The target is a DUF1488 domain-containing protein from Methylobacterium, and the chain shown may be only one domain of it.

Target sequence: MPKHLCIDPHDPYAQHEVLVEFERDGSGLRLVAVIDGYDDDILGDLVEAQREDLRREIADADCPLADPIPMPPNHGTTSSLAPR

Starting binder, the first baseline: SPYIVLDAYAELARENAEAKAALKELKKKGLDPKVAKEMEGILEEMKVIKNQLYELFLEMMKNGETEEMREEFRRLNAEAEFLTRSFKKVLAQQ

Predicted complex (target, then binder):
């Protein structure tokens, strides 16, 4: 099961991450689970715009030219999943 | 400012997550099923309001902030505060 650390959609200041489990199906991504810091799957708690943001974040990890979704000031993320 | 709405969203999201964790701990100690159902109902209402706050933020960013949107924010934020207090009140009685 492919997994990727993403910005927690519940944290607009990007200080927390969620572990996203996903599947590739052709050219698209299907989100399977979004595990937060309390070990809860919050995929069902998100609005569709937030699920789209997660899909874009995962896709951007494969293509470094894509810009992140605009967030409030004070973004502190440096992804630990970056290629070596 | 749309970012006041986003801040309220983030606060409610954090409070909802903390409340879910608190309910899990109470269930480990043997919580009355009727009280558990009441608390779960509050958590679900918090989730609905949380998502409405995020949708309102997105609408403000897309279309600009209107007085009708500010009125809606005040209603949603008041409900969020009421739900948070209601959960904490039930929690404190356990």
């Amino acid at each position: 099961m492919p997994k990727h650390l993403c910005i927690d959609p519940h944290d607009p200041y990007a200080q927390h991450e969620v572990l996203v489990e996903f599947e590739r199906d052709g050219s698209g991504l299907r989100l399977v689970a979004v595990i937060d810091g309390y070990d809860d799957d919050i995929l069902g708690d998100l609005v569709e715009a937030q699920r789209e943001d997660l899909r874009r974040e995962i896709a951007d990890a494969d293509c470094p030219l894509a810009d992140p979704i605009p967030m409030p000031p004070n973004h502190g993320t440096t992804s630990s999943l970056a290629p070596r | 400012s749309p970012y006041i709405v986003l801040d309220a969203y983030a606060e409610l999201a954090r409070e909802n997550a903390e409340a879910k964790a608190a309910l899990k701990e109470l269930k480990k100690k043997g919580l009355d099923p009727k009280v558990a159902k009441e608390m779960e109902g509050i958590l679900e209402e918090m989730k609905v309001i949380k998502n409405q706050l995020y949708e309102l933020f997105l609408e403000m960013m897309k279309n600009g902030e209107t007085e009708e949107m500010r009125e809606e924010f005040r209603r949603l934020n008041a409900e969020a505060e009421f739900l948070t207090r209601s959960f904490k009140k039930v929690l404190a009685q356990q």

Every structure and binding effect described here is a computer prediction; none has been measured in a laboratory.

## Candidate 1: Tyr3 and Asn51

The changes p.Tyr3Phe and p.Asn51Thr, made together, are computed to be unfavorable, so the baseline stays as it is. Binder residue 3, in helix 1, has no steady target contact as tyrosine; as phenylalanine it packs against target Tyr13. Asn51, in helix 2, hydrogen-bonds to the backbone of target Asp45 and rests on target Val47, whereas Thr51 only grazes both. Binder Tyr9 also loses a hydrogen bond to the backbone of target Pro9, and binder Glu55 loses its packing on Val47. The shorter threonine probably reaches less well, though the pair cannot be separated.

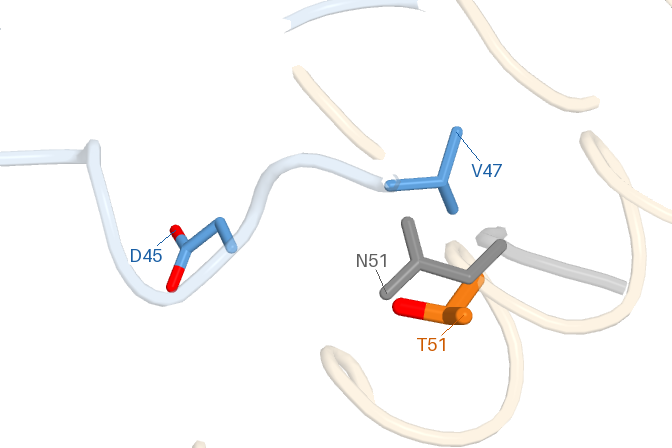
Close-up of p.Asn51Thr near target Asp45 and Val47, with the old side chain in gray, the new one in orange and the target's residues in blue. Dashes in these pictures mark polar contacts in a single prediction; some don't hold up in repeat predictions, and the text doesn't count them.

## Candidate 2: Tyr9

The change p.Tyr9Phe is computed to be favorable and is carried forward into the baseline. In helix 1, Tyr9 packs on target His10 and hydrogen-bonds to target Gln50 and to the backbone of target Pro9. Phe9 keeps only the packing on His10. Losing two hydrogen bonds might look costly, but a likely explanation is that a purely nonpolar ring suits this spot better than one carrying a polar hydroxyl.

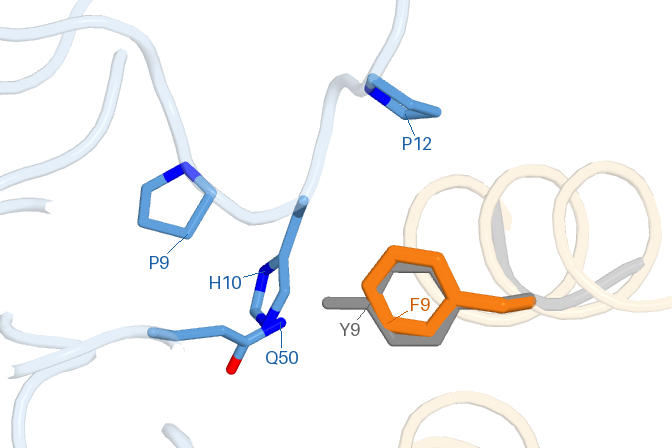
Close-up of p.Tyr9Phe beside target Pro9, His10, Pro12 and Gln50.

## Candidate 3: Ala17 and Asn51

Together, p.Ala17Phe and p.Asn51Tyr are computed to be strongly unfavorable, and neither is kept. Before the changes, Ala17 in helix 1 packs on target Tyr38, while Asn51 in helix 2 holds the Asp45 backbone and touches Val47. With both changes the model finds no trustworthy placement for the binder, so no new contacts can be read. Both replacements are much bulkier, and crowding is a reasonable suspicion, but the result does not say which one matters more.

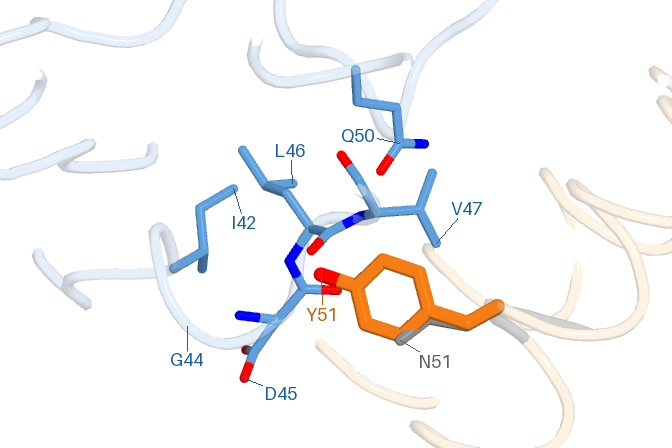
Close-up of p.Asn51Tyr, laid onto the earlier design's pose, near target Gly44, Asp45, Val47 and Gln50.

## Candidate 4: Asp7

The change p.Asp7Asn, in helix 1, is computed to be unfavorable; the baseline keeps aspartate. Both side chains hydrogen-bond to target Tyr13, so the listed contacts do not explain the difference. The two residues are nearly the same size, which leaves the lost negative charge as the most plausible cause.

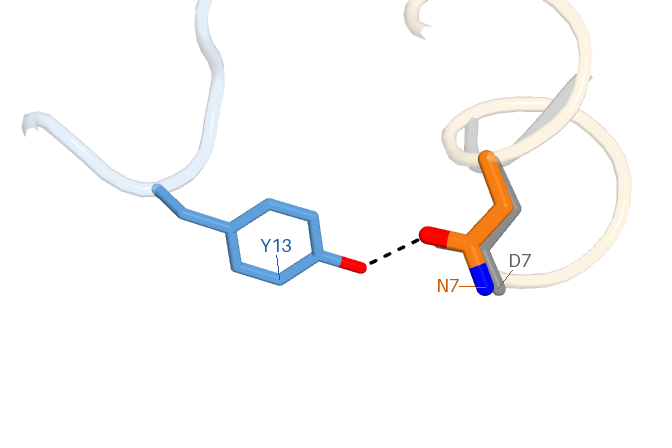
Close-up of p.Asp7Asn at target Tyr13.

## Candidate 5: Ala13, Lys47 and Glu55

This candidate combines p.Ala13Asn, p.Lys47Tyr and p.Glu55Trp. The set is computed to be strongly unfavorable and is dropped. In the baseline, Ala13 in helix 1 packs on target His10; in helix 2, Lys47 forms a salt bridge with target Asp45, and Glu55 lies against target Val47. The changed binder has no dependable predicted placement. Replacing Lys47 removes a positive charge facing an acidic residue, which may contribute, but three changes at once hide their separate effects.

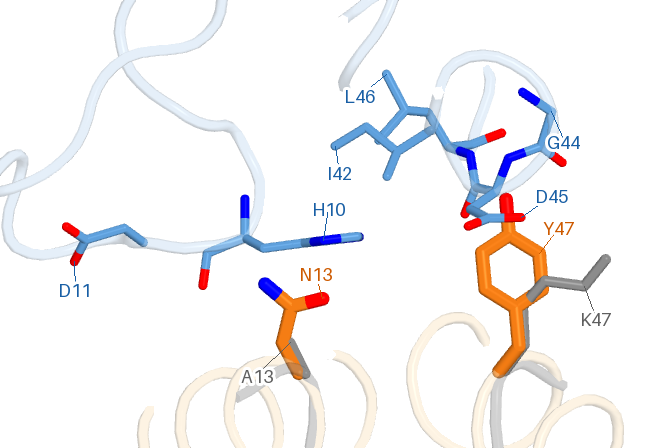
Close-up of p.Lys47Tyr and p.Ala13Asn, laid onto the earlier design's pose, near target His10, Asp45 and neighboring residues.

## Candidate 6: Asn51

Here p.Asn51Leu is tested alone, and it is computed to be strongly unfavorable. The baseline retains Asn51, with its hydrogen bond to the backbone of target Asp45 and its packing on target Val47. For the leucine version, the model cannot place the complex reliably. Leucine is similar in size but has no polar group, so the lost hydrogen bond is the likeliest reason.

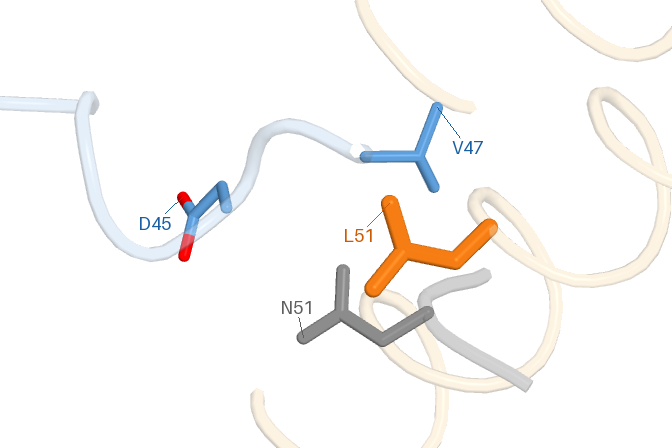
Close-up of p.Asn51Leu by target Asp45 and Val47.

## Candidate 7: Thr66

The change p.Thr66Ser is computed to be essentially neutral, and the baseline is left unchanged. Residue 66 lies in a loop of the binder and makes no steady target contact with either side chain. A small swap between two hydroxyl-bearing residues away from the interface would be expected to matter little.

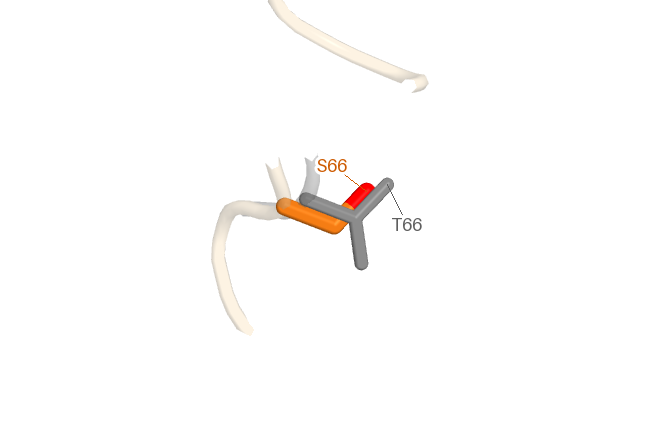
Close-up of p.Thr66Ser, with no target residue close enough to be drawn.

## Candidate 8: Ala13, Ala17 and Lys20

Three helix 1 changes, p.Ala13Ile, p.Ala17Ile and p.Lys20Arg, are computed to be strongly unfavorable as a group, and none is adopted. The baseline alanines pack on target His10 and Tyr38 respectively, and Lys20 forms a salt bridge with target Asp45. No reliable arrangement emerges for the new side chains. Because arginine preserves the positive charge, the added bulk at the two alanines is the more likely problem, though this remains untested.

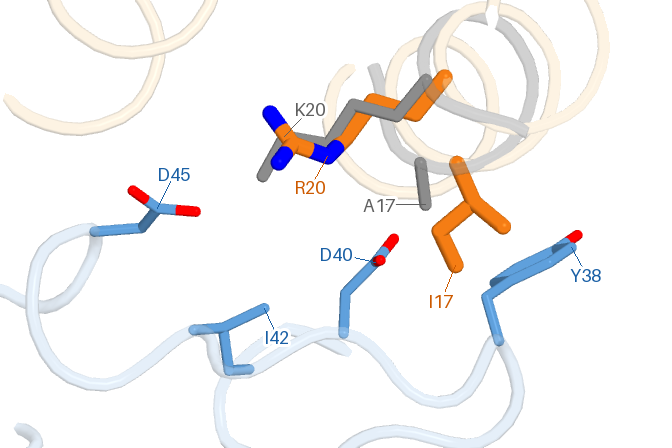
Close-up of p.Lys20Arg and p.Ala17Ile, laid onto the earlier design's pose, near target Tyr38, Asp40 and Asp45.

## Candidate 9: Ala21

In helix 1, p.Ala21Met is computed to be close to neutral, so alanine remains in the baseline. Residue 21 packs on target Tyr38 before and after the change. Both side chains are nonpolar, which fits the similar outcome; the longer one brings no clear predicted gain.

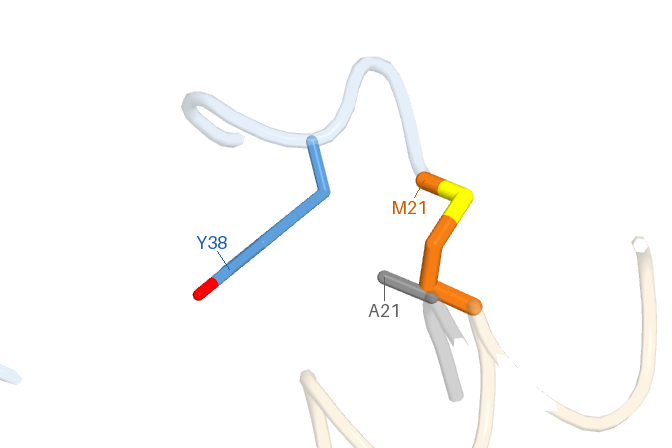
Close-up of p.Ala21Met against target Tyr38.

## Candidate 10: Ala10 and Lys24

The helix 1 pair p.Ala10Leu and p.Lys24His is computed to be strongly unfavorable and is not carried forward. Ala10 packs on target Pro12. Lys24 forms a salt bridge with target Asp40 and hydrogen-bonds to the backbone of target Tyr38. Once both are replaced, the predicted placement is no longer reliable. Histidine is mostly uncharged near neutral pH, so a weaker attraction to Asp40 could be part of the cause, as could the larger leucine.

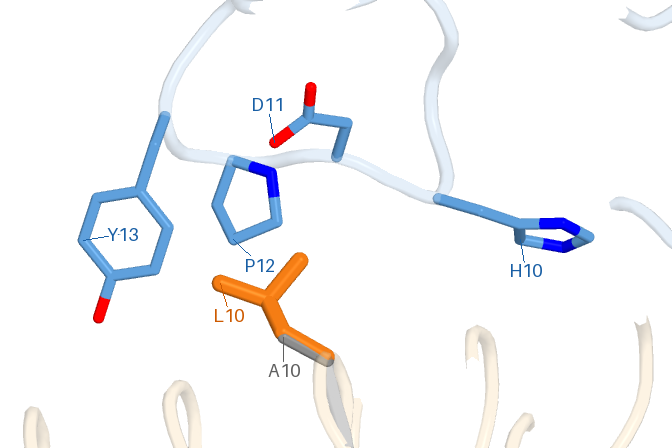
Close-up of p.Ala10Leu, laid onto the earlier design's pose, near target His10, Pro12 and Tyr13.

## Candidate 11: Arg14, Ile42 and Glu55

The combination of p.Arg14Gln, p.Ile42Leu and p.Glu55Leu is computed to be favorable, and all three join the baseline. In helix 1, Arg14 has no steady target contact, while Gln14 hydrogen-bonds to target Tyr38. Residue 42, in helix 2, touches nothing on the target in either form. Residue 55, also in helix 2, packs on target Val47 before and after. Leucine is a more natural partner for valine than charged glutamate, but the credit cannot be divided among the three.

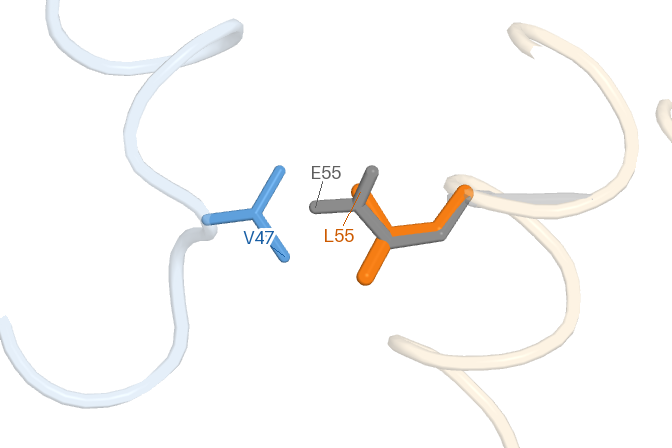
Close-up of p.Glu55Leu at target Val47, with the old binder laid onto the new pose.

## Candidate 12: Ala21

Position 21 is tried again with p.Ala21Leu, which is computed to be about neutral; the baseline keeps alanine. Leu21 packs on target Tyr38 just as Ala21 does, although the binder's predicted pose shifts. Another nonpolar side chain appears to be tolerated here without a clear benefit.

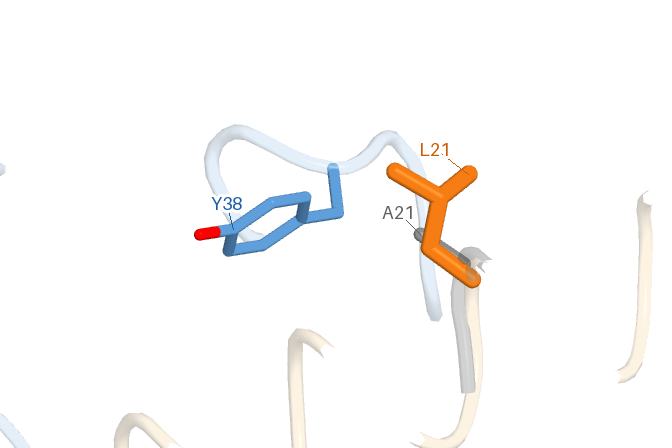
Close-up of p.Ala21Leu at target Tyr38.

## Candidate 13: Asn16

The single change p.Asn16Arg is computed to be favorable and enters the baseline. Asn16, in helix 1, has no steady contact with the target. Arg16 forms a salt bridge with target Asp45. Opposite charges offer a simple explanation: an idle position now meets an acidic residue.

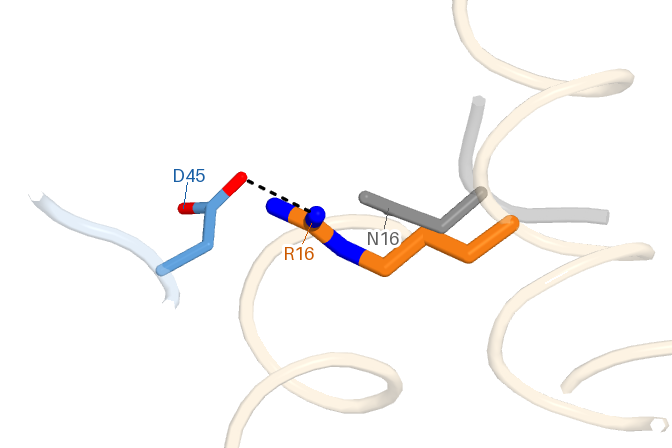
Close-up of p.Asn16Arg reaching target Asp45.

## Candidate 14: Glu18 and Lys47

Made together, p.Glu18Pro and p.Lys47Arg are computed to be favorable, and both are carried forward. Glu18, in helix 1, only brushes target Tyr38, whereas Pro18 packs on it. In helix 2, residue 47 packs on target Asp45 as lysine and as arginine. The pose also shifts: binder Gln14 trades its hydrogen bond to Tyr38 for one to the backbone of target His10, and binder Lys20 gains packing on target Asp40. Nonpolar proline may suit the aromatic Tyr38 better than charged glutamate does, but the two changes are not separated. Proline often disrupts helices, so this result should not be generalized.

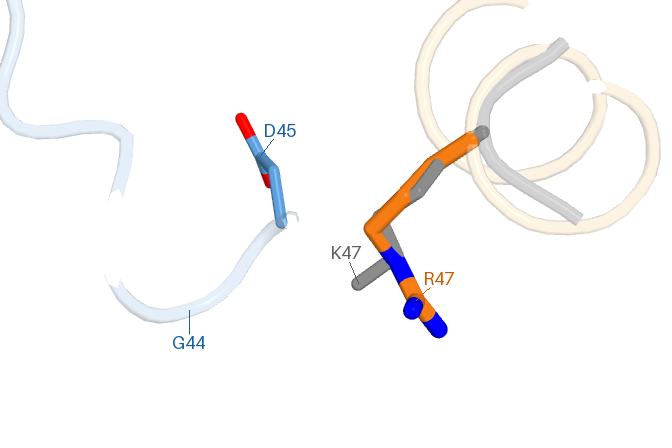
Close-up of p.Lys47Arg near target Gly44 and Asp45.

## Candidate 15: Phe9 and Asn51

The pair p.Phe9Tyr and p.Asn51Gly is computed to be strongly unfavorable, leaving the baseline unchanged. In helix 1, Tyr9 still packs on target His10 and regains a hydrogen bond to target Gln50. In helix 2, Gly51 loses the hydrogen bond to the Asp45 backbone and scarcely meets target Val47. Binder Lys20 also loses its salt bridge with Asp45. Glycine has no side chain to replace what asparagine provides, a probable but not isolated cause.

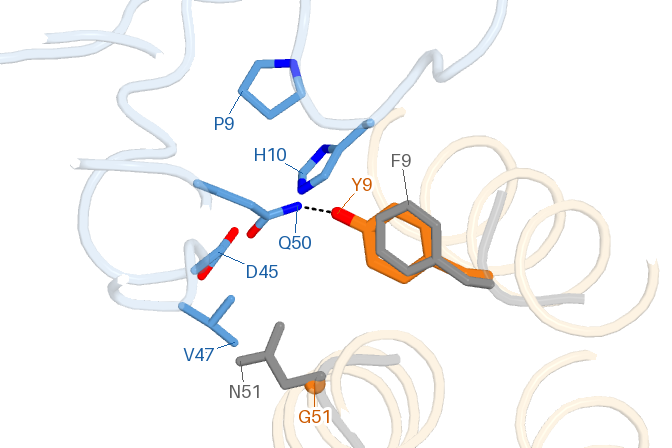
Close-up of p.Phe9Tyr and p.Asn51Gly near target His10, Asp45, Val47 and Gln50.

## Candidate 16: Asp7 and Phe9

Two helix 1 changes, p.Asp7Met and p.Phe9Met, are together computed to be unfavorable and are set aside. Asp7 makes only slight contact with target Tyr13 in the current baseline, while Met7 packs on both Tyr13 and target Pro12. Met9 still packs on target His10, as Phe9 does, but binder Leu55 loses its packing on target Val47. The added contacts at position 7 evidently do not compensate. Methionine's lack of an aromatic ring at position 9 may matter, though the pair leaves this open.

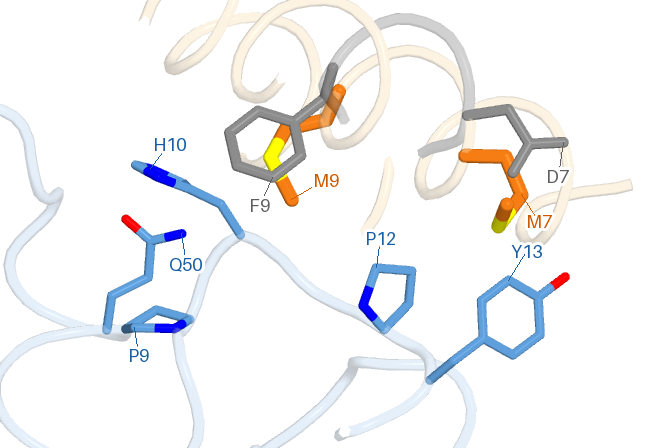
Close-up of p.Phe9Met and p.Asp7Met near target His10, Pro12 and Tyr13.

## Candidate 17: Tyr54

The change p.Tyr54Asn, in helix 2, is computed to be strongly unfavorable, so tyrosine stays. Tyr54 packs on target Val47 and Gln50. With asparagine, the model gives no reliable placement. Asparagine is smaller, more polar and has no aromatic ring, so it probably cannot replace that packing.

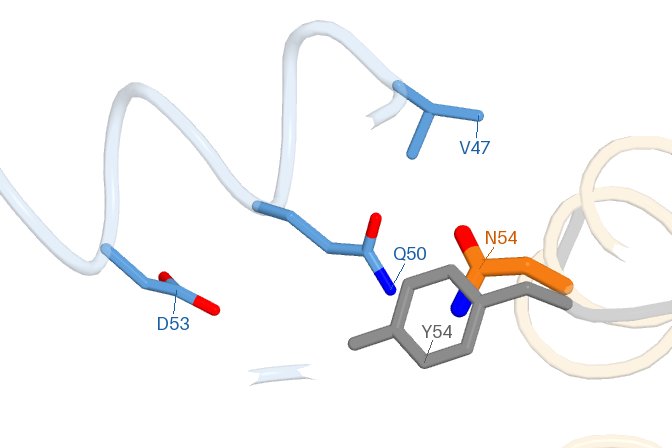
Close-up of p.Tyr54Asn, laid onto the earlier design's pose, near target Val47, Gln50 and Asp53.

## The final design

The last baseline is the best design overall. It carries p.Tyr9Phe, p.Arg14Gln, p.Asn16Arg, p.Glu18Pro, p.Ile42Leu, p.Lys47Arg and p.Glu55Leu, and its predicted binding is far better than that of the starting binder.

Final binder sequence: SPYIVLDAFAELAQERAPAKAALKELKKKGLDPKVAKEMEGLLEEMRVIKNQLYLLFLEMMKNGETEEMREEFRRLNAEAEFLTRSFKKVLAQQ

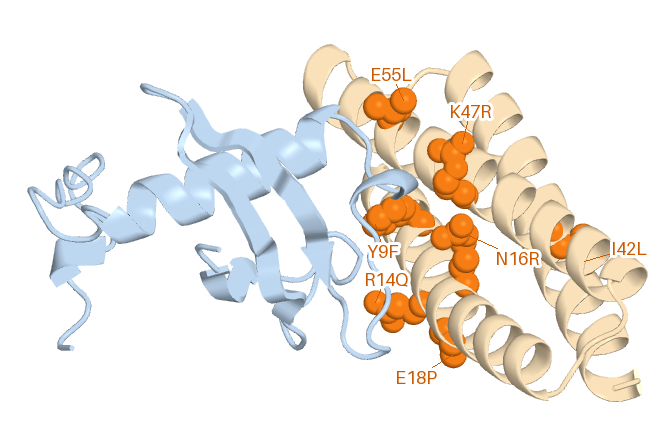
The whole final complex, with the target in pale blue, the binder in pale orange and the side chains that differ from the start shown as orange spheres.

## What this target wants from a binder

The predictions favor a nonpolar helix 1 face against target His10, Pro12 and Tyr38. Phenylalanine is preferred to tyrosine at binder position 9. Alanines at 10, 13 and 17 fit well; larger replacements appear only in failed combinations, so avoiding bulk there is sensible but unproven. Position 21 accepts alanine, methionine or leucine. Asp7 is better kept: asparagine alone is unfavorable, even with the same listed contact.

Around target Asp40 and Asp45, the predictions favor positive charge. Arg16 has the clearest support because it was tested alone. Lys20 and Lys24 also form salt bridges, and position 47 works as lysine or arginine.

In helix 2, Asn51 and Tyr54 look hardest to replace. Asn51 needs its polar side chain for the Asp45 backbone, and every substitute tried there fares worse, leucine even on its own. Tyr54 supplies aromatic packing on Val47 and Gln50. Lys50, never varied, hydrogen-bonds to His10 and to the Asp45 backbone, so it is prudent to keep it. Gln14, Pro18 and Leu55 belong to favorable combinations, but their individual value remains uncertain.